Side-chain choices for a minibinder against a PVC group transcriptional repressor

How does a small helical protein cover a greasy surface that is interrupted and bordered by charges? That is the problem posed by this site on a transcriptional repressor from the PVC group, where leucine, valine and phenylalanine lie close to arginine, lysine and acidic side chains.

The target sequence, possibly one domain of the protein: MLPALSPAETEIVRLVWQLESATVQEICDALPKDRDIAYATVQTLLRRLERKGYVRHKASGKAHVFTAAVKREKVIKQTVLEFVERLFGGDPVPLLLHLADSSDLNPEDVKRLKKSIQDKAE

The starting binder, 68 residues long: SLSAEERAALAAARLREELRELRDLAEDAYDSDDEDIAAMSRILLAGFRSGFFRGLVRRVGRPDPDAQ

Modelled complex:
Amino acid sequence: MLPALSPAETEIVRLVWQLESATVQEICDALPKDRDIAYATVQTLLRRLERKGYVRHKASGKAHVFTAAVKREKVIKQTVLEFVERLFGGDPVPLLLHLADSSDLNPEDVKRLKKSIQDKAE
Amino acid sequence: SLSAEERAALAAARLREELRELRDLAEDAYDSDDEDIAAMSRILLAGFRSGFFRGLVRRVGRPDPDAQ
């Protein structure tokens, strides 16, 4: 299981997934203009992500090109399971009960969530 | 040392940031080809729309015996 992501690290890794491969500059250019994040800060976040195992890089000329080392699907699954464990003791029932009268719940989605939690408990 | 109210406020702030991260991930993955991930993401987004997570943050931020 990979170390947890900070909100800033999550923002950066999402851009790596979206761009498929990216230099630091390409990530900076893809950030919303109102997110005033310095180039050096993006570098630091990418180094943290690489140390945590979420991205890797290779040299392409003078620039490092970063790619995802894990799929976004694995990251969200890990994040959900950590959340359910910490907040609900590994039991998704409190969330599901709150949502039980909502027309938003699809029974098949509920079944899949329960299965995913059971399959990842080990 | 921090007061109980200060500790609760810090816990609520941390939870709020974690939930923002979770919502962003779910918004990226609700239409994933991986049906398990898409289902998880849709359920999470329903929780955000219903106010469930806002209520959770509020309870964490204010110790309330009746919330037990």
């Amino acid at each position: 299981m990979l170390p947890a992501l900070s909100p800033a690290e999550t923002e950066i890794v999402r851009l790596v997934w979206q761009l498929e491969s990216a230099t630091v500059q390409e990530i900076c250019d893809a950030l919303p203009k109102d997110r005033d994040i310095a180039y050096a800060t993006v570098q630091t976040l990418l180094r943290r992500l690489e140390r945590k195992g979420y991205v890797r890089h290779k040299a392409s000329g003078k620039a490092h090109v970063f790619t995802a080392a894990v799929k976004r699907e694995k990251v969200i699954k890990q994040t959900v399971l950590e959340f359910v464990e910490r907040l609900f003791g590994g039991d998704p029932v409190p969330l599901l009960l709150h949502l039980a009268d909502s027309s938003d719940l699809n029974p098949e989605d509920v079944k899949r969530l329960k299965k995913s939690i059971q399959d990842k408990a080990e | 040392s921090l007061s109980a109210e200060e500790r609760a406020a810090l816990a609520a702030a941390r939870l709020r940031e974690e939930l923002r991260e979770l919502r962003d991930l779910a918004e990226d993955a609700y239409d994933s080809d991986d049906e398990d991930i898409a289902a998880m993401s849709r359920i999470l987004l329903a929780g955000f729309r219903s106010g469930f997570f806002r209520g959770l943050v509020r309870r964490v931020g204010r110790p309330d015996p009746d919330a037990q």

All structures here are computed, and each effect is judged from a prediction of the interface, with nothing measured in a laboratory. Every variant makes one substitution in the reference, meaning the best binder design up to that point, and is compared with it.

1. What does D36H do in the binder's second helix, where the aspartate forms a salt bridge with target R112? Predicted binding is about the same, and the starting design remains the reference. The histidine rests against R112 without the charge pair, which suggests that this bridge is dispensable or that the new contact makes up for it.

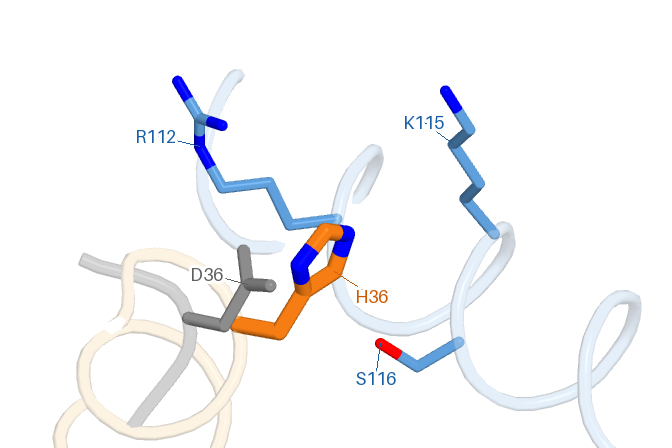
D36H beside target R112, K115 and S116, with the old side chain in gray, the new one in orange and target residues in blue. The close-ups each come from a single predicted structure, whose polar contacts are dashed; only those that persist from model to model count as bonds in the text.

2. Binder D24, in the first helix, lies against target R14 and makes a salt bridge with it, so what follows from lengthening it with D24E? There is little change in predicted binding, and D24 stays. Glutamate keeps the bridge but gives up the close packing, so the exact reach of the acid seems to matter little.

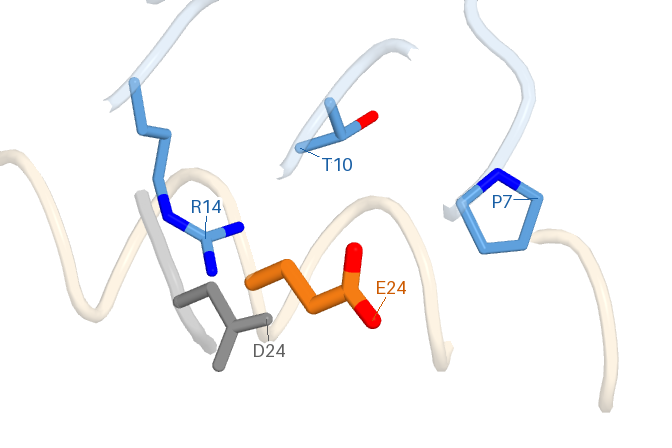
D24E with target P7, T10 and R14.

3. How does D28E fare one turn farther along, at another binder aspartate paired with target R14? The variant is a comparable predicted binder and is not carried forward. The salt bridge survives, probably because the flexible arginine can meet an acid of either length.

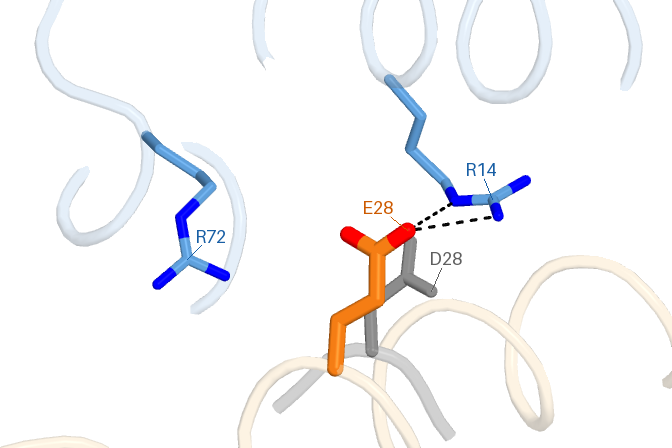
D28E with target R14 and R72.

4. What happens when M40E replaces a second-helix methionine that sits against target V80 and L113? Predicted binding is weaker, so the reference keeps M40. The variant cannot be placed on the target with confidence, leaving its contacts unknown. A likely cost is the loss of nonpolar packing, together with a charge introduced among hydrophobic side chains.

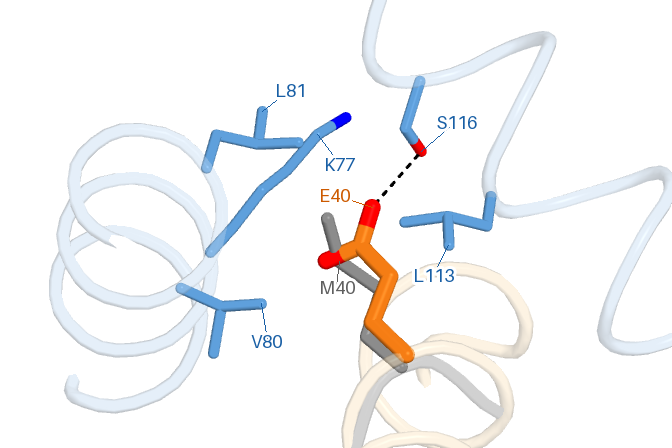
M40E among target K77, V80, L81, L113 and S116.

5. Binder E21, in the first helix, only grazes target P7 and T10, so what comes of E21V? This is a far better predicted binder, and it becomes the reference. The valine nestles against target L5, S6, P7 and T10. Nearby, binder R20 gains contact with target P7, and binder D24 adds a backbone hydrogen bond with target R14. A compact nonpolar group probably suits this patch better than a carboxylate that prefers water, allowing the helix to settle more closely.

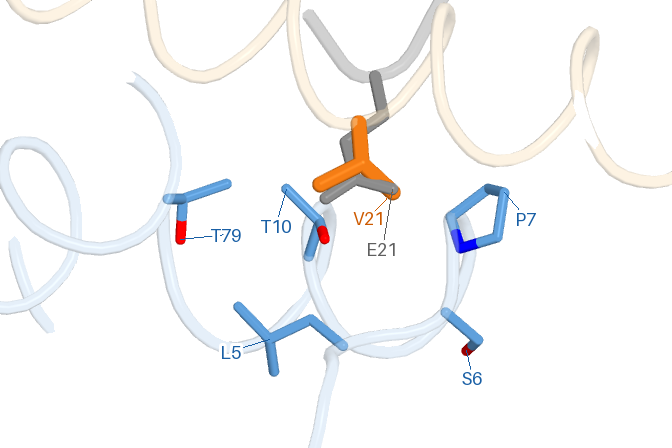
E21V with target L5, S6, P7, T10 and T79.

6. What is the effect of E18H, at a first-helix glutamate that leans on target F83 and forms a salt bridge with target R86? The variant is a poorer predicted binder, and E18 is retained. Histidine makes only a glancing contact with R86 and no longer packs against F83. Being shorter and mostly uncharged, it apparently replaces neither the glutamate's carbon stem nor its acidic tip.

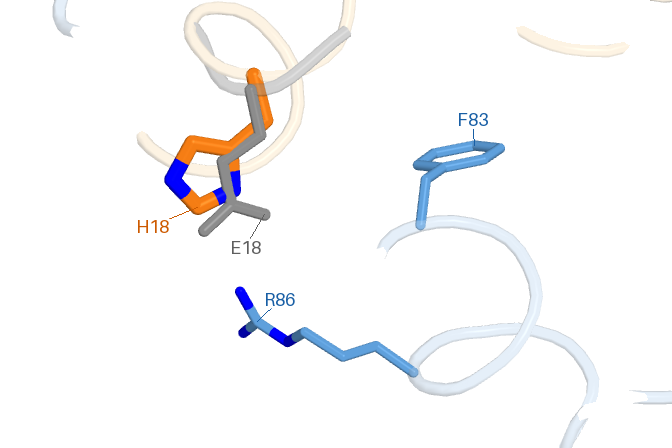
E18H next to target F83 and R86.

7. Does it matter if I37V removes one carbon from a second-helix isoleucine that, in the reference, contacts target K77? Predicted binding is stronger, and V37 joins V21 in the new reference. The valine meets target E73, I76 and K77, while binder D34 gains contact with target E73 and binder M40 loses target L113. The smaller side chain may seat more easily here. Isoleucine reaches the same target residues in the starting design, however, so the contacts are only a partial explanation.

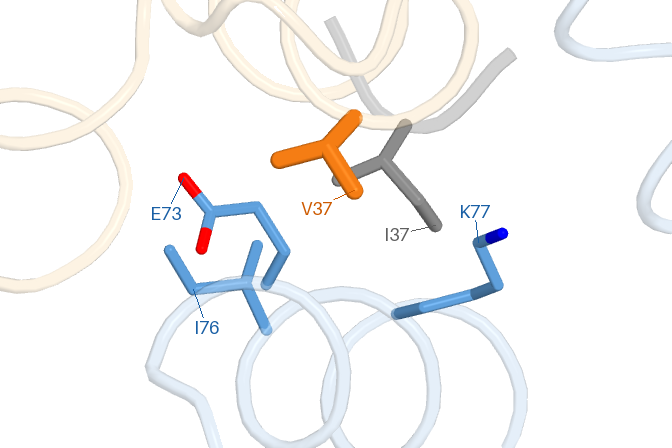
I37V with target E73, I76 and K77.

8. What about E27D, which shortens a first-helix glutamate that just brushes target R14? Predicted binding hardly moves, and the reference stands. The aspartate has no consistent partner on the target, and the backbone hydrogen bond between binder D24 and target R14 disappears. Neither that bond nor the faint contact at position 27 appears to count for much.

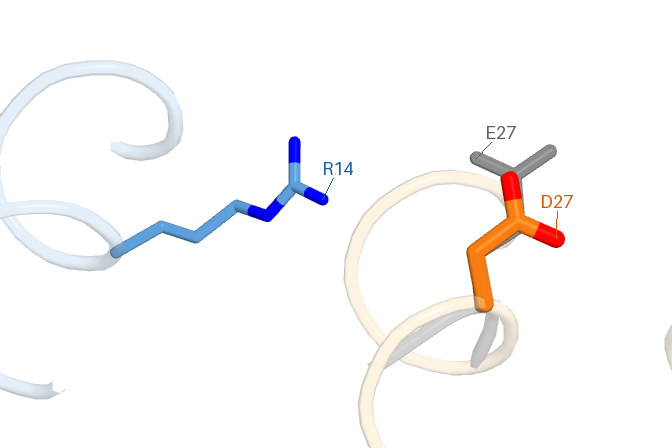
D replacing E in E27D, near target R14.

9. Binder V37 lies against target E73, I76 and K77, so how does the site respond to V37R? Predicted binding is far weaker, and the valine stays. No reliable arrangement of the complex emerges, so there are no new contacts to inspect. Arginine could in principle pair with E73, but it is probably too bulky for this spot, and its charge may be repelled by K77.

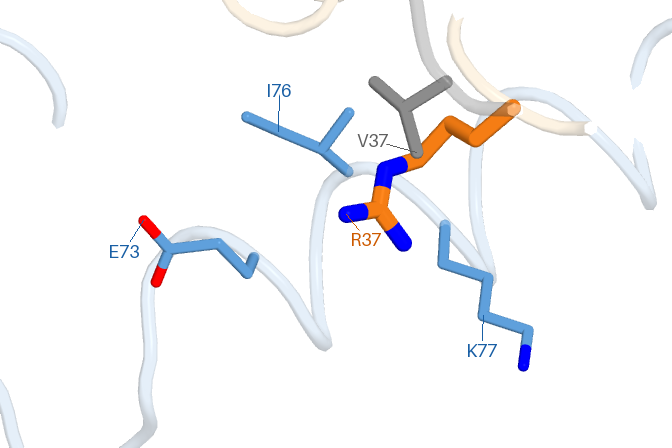
V37R with target E73, I76 and K77.

10. What does A46M bring to the second helix, where the small alanine touches target L99? The variant is about as good a predicted binder as the reference, which keeps A46. Methionine reaches target L105 as well as L99, and binder I43 picks up target L96, but the salt bridge from binder R49 to target D104 is lost. The gains and the loss may offset each other.

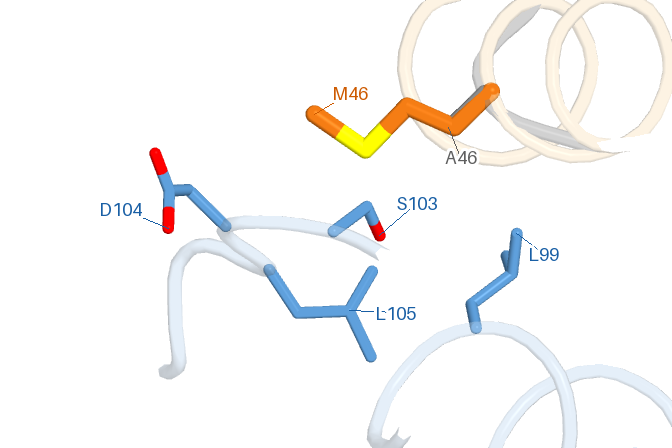
A46M beside target L99, S103, D104 and L105.

11. How does L22Y play out at a first-helix leucine tucked against target T79, V80 and F83? The result is a far poorer predicted binder, so L22 remains. Tyrosine keeps T79 and F83 and forms a hydrogen bond with target R86, but it loses V80. Along the helix, binder E17 and R20 leave target P7 and binder V21 leaves target L5, while binder E18 and L25 gain target P7 and R14, respectively. The large ring seems to shift the helix out of its fit, at a cost that the new hydrogen bond does not repay.

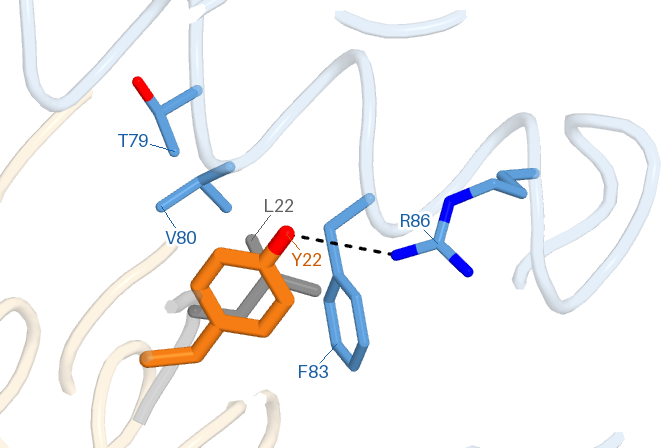
L22Y among target T79, V80, F83 and R86.

12. What changes with E17S, which trims a first-helix glutamate resting on target P7? Predicted binding is essentially unchanged, and the substitution is not kept. Serine still touches P7, suggesting that this contact needs neither a long side chain nor a negative charge.

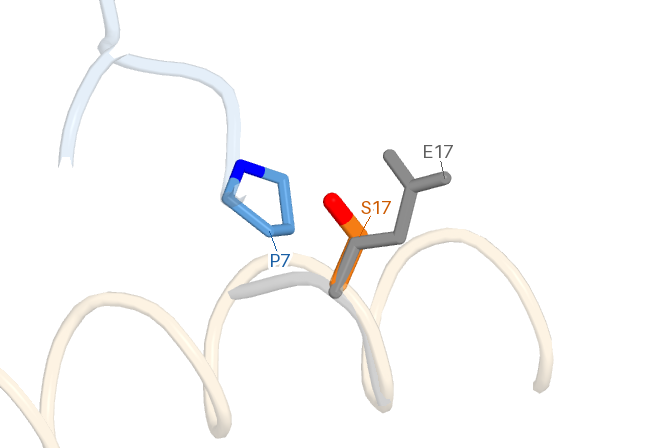
E17S next to target P7.

13. Binder L56, in the third helix, makes only light contact with target F88, so what is the consequence of L56V? Predicted binding is weaker, and the leucine is retained. Valine makes a similarly faint contact, now with target L87. These contacts do not explain the loss, although valine's shorter reach or lower preference for helices could contribute.

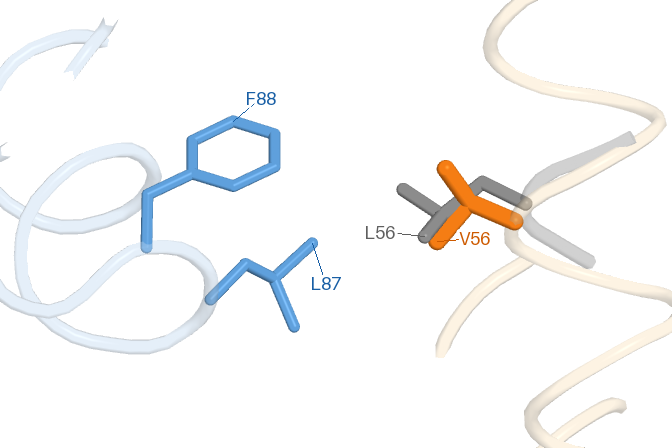
L56V near target L87 and F88.

14. Where does L44M lead, at a second-helix leucine in contact with target V80? It gives a better predicted binder, and the reference now carries M44 along with V21 and V37. Methionine touches the same V80, while binder L22 loses target T79 and binder I43 loses target L95. The contacts offer no clear reason for the gain, but an unbranched, flexible chain may fit the available space with less strain.

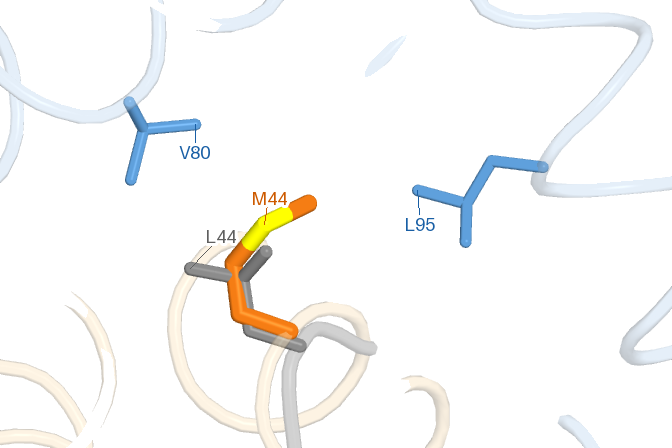
L44M with target V80 and L95.

15. What if A46W puts a large aromatic ring in place of the binder alanine that touches target L99? Predicted binding stays roughly level, and A46 is kept. Tryptophan spreads over target H98, L99, S102 and L105 and forms a hydrogen bond with S102. Binder I43 gains target L99, and binder L15 moves from target L87 to F83. Meanwhile, binder E18 loses target F83, and binder S50 loses its hydrogen bond to target H98. As with methionine at this position, added contact appears to be traded against interactions elsewhere.

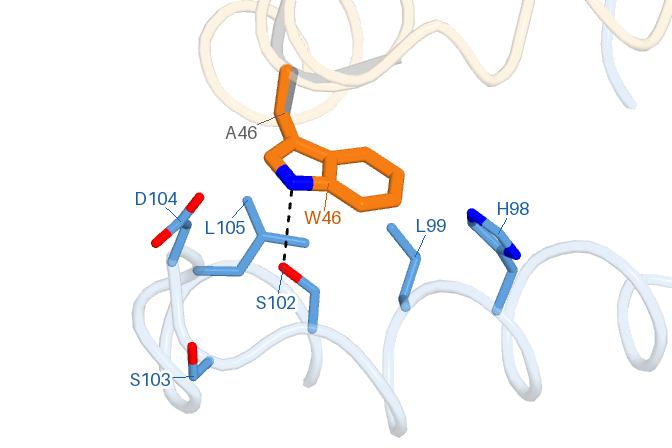
A46W beside target H98, L99, S102, S103, D104 and L105.

16. Binder M40 now spans target K77, V80 and L81, so what does M40V do? Predicted binding is far weaker, and methionine stays in the reference. Of those partners, valine reaches only V80. Other contacts shift too, including a new salt bridge from binder D36 to target K77 and renewed contact between binder L22 and target T79. Taken with M40E, this suggests that the position needs both length and nonpolar character.

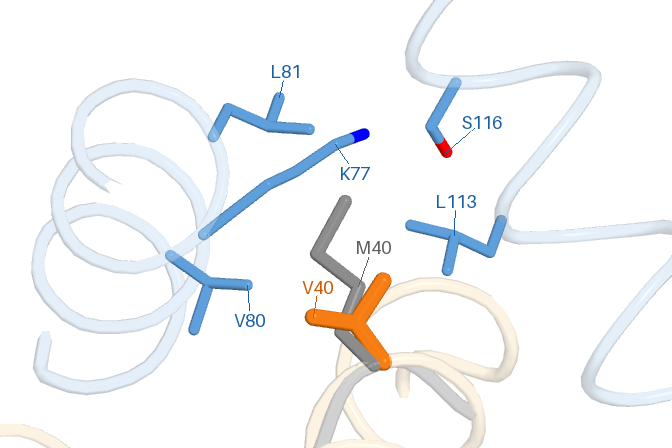
M40V among target K77, V80, L81, L113 and S116.

17. What becomes of the design when V37P places proline where the binder's valine meets target E73, I76 and K77? It is a far poorer predicted binder, and V37 is retained. The modelled placement is too uncertain to yield contacts. Proline is close to valine in size, but its ring constrains the backbone and removes an amide hydrogen, so it may distort this early part of the second helix.

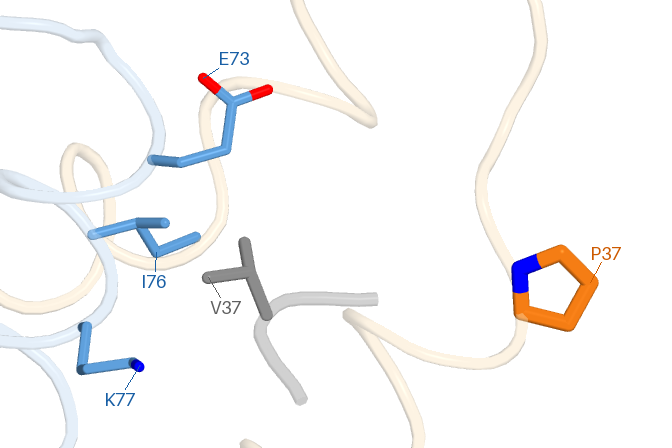
V37P laid onto the earlier design's pose, with target E73, I76 and K77.

18. How does D24L compare, given that the binder's aspartate engages target R14 through packing, a salt bridge and a backbone hydrogen bond? The two designs are similar predicted binders, and the reference keeps D24. Leucine loses the salt bridge but preserves the other interactions with R14 and also touches target T10. Since aspartate, glutamate and leucine all serve here, the charge seems optional, perhaps because nonpolar contact can stand in for it.

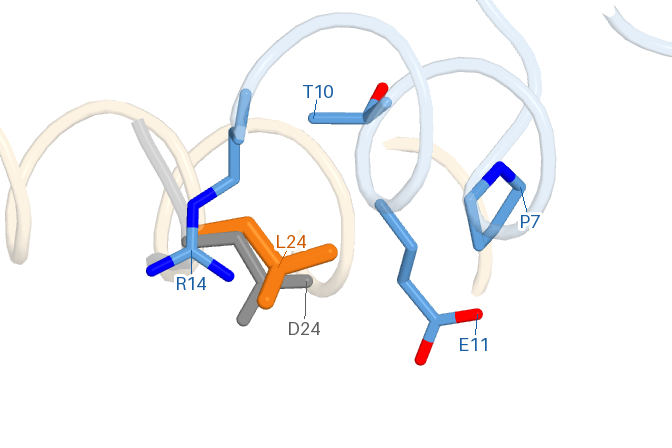
D24L with target P7, T10, E11 and R14.

Which design comes out best overall? It is the one carrying E21V, I37V and L44M, a far better predicted binder than the start, with a confidently modelled interface.

Its sequence: SLSAEERAALAAARLREELRVLRDLAEDAYDSDDEDVAAMSRIMLAGFRSGFFRGLVRRVGRPDPDAQ

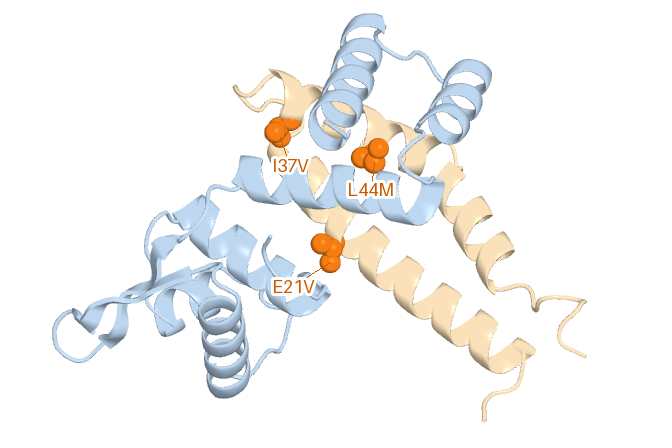
The whole final complex, with the target in pale blue, the binder in pale orange and the side chains that differ from the start as orange spheres.

What, then, does this target want from a binder? The predictions favor nonpolar side chains closely matched to the space available. On the binder's first helix, that means a compact valine at 21 against target L5, S6, P7 and T10, and leucine at 22 against target V80 and F83. On the second, it means valine at 37 against target E73, I76 and K77, a long methionine at 40 across target K77, V80 and L81, and another methionine at 44 beside V80. On the third, leucine is preferred to valine at 56, near target L87 and F88.

Among the charged positions tested, the predictions most clearly favor keeping binder E18, which both lies against target F83 and pairs with target R86. Binder positions 17, 24, 27, 28 and 36 tolerate the substitutions tried, and extra bulk at 46 brings no net predicted gain. The things to avoid are histidine at 18, tyrosine at 22, arginine or proline at 37, and a short or acidic side chain at 40.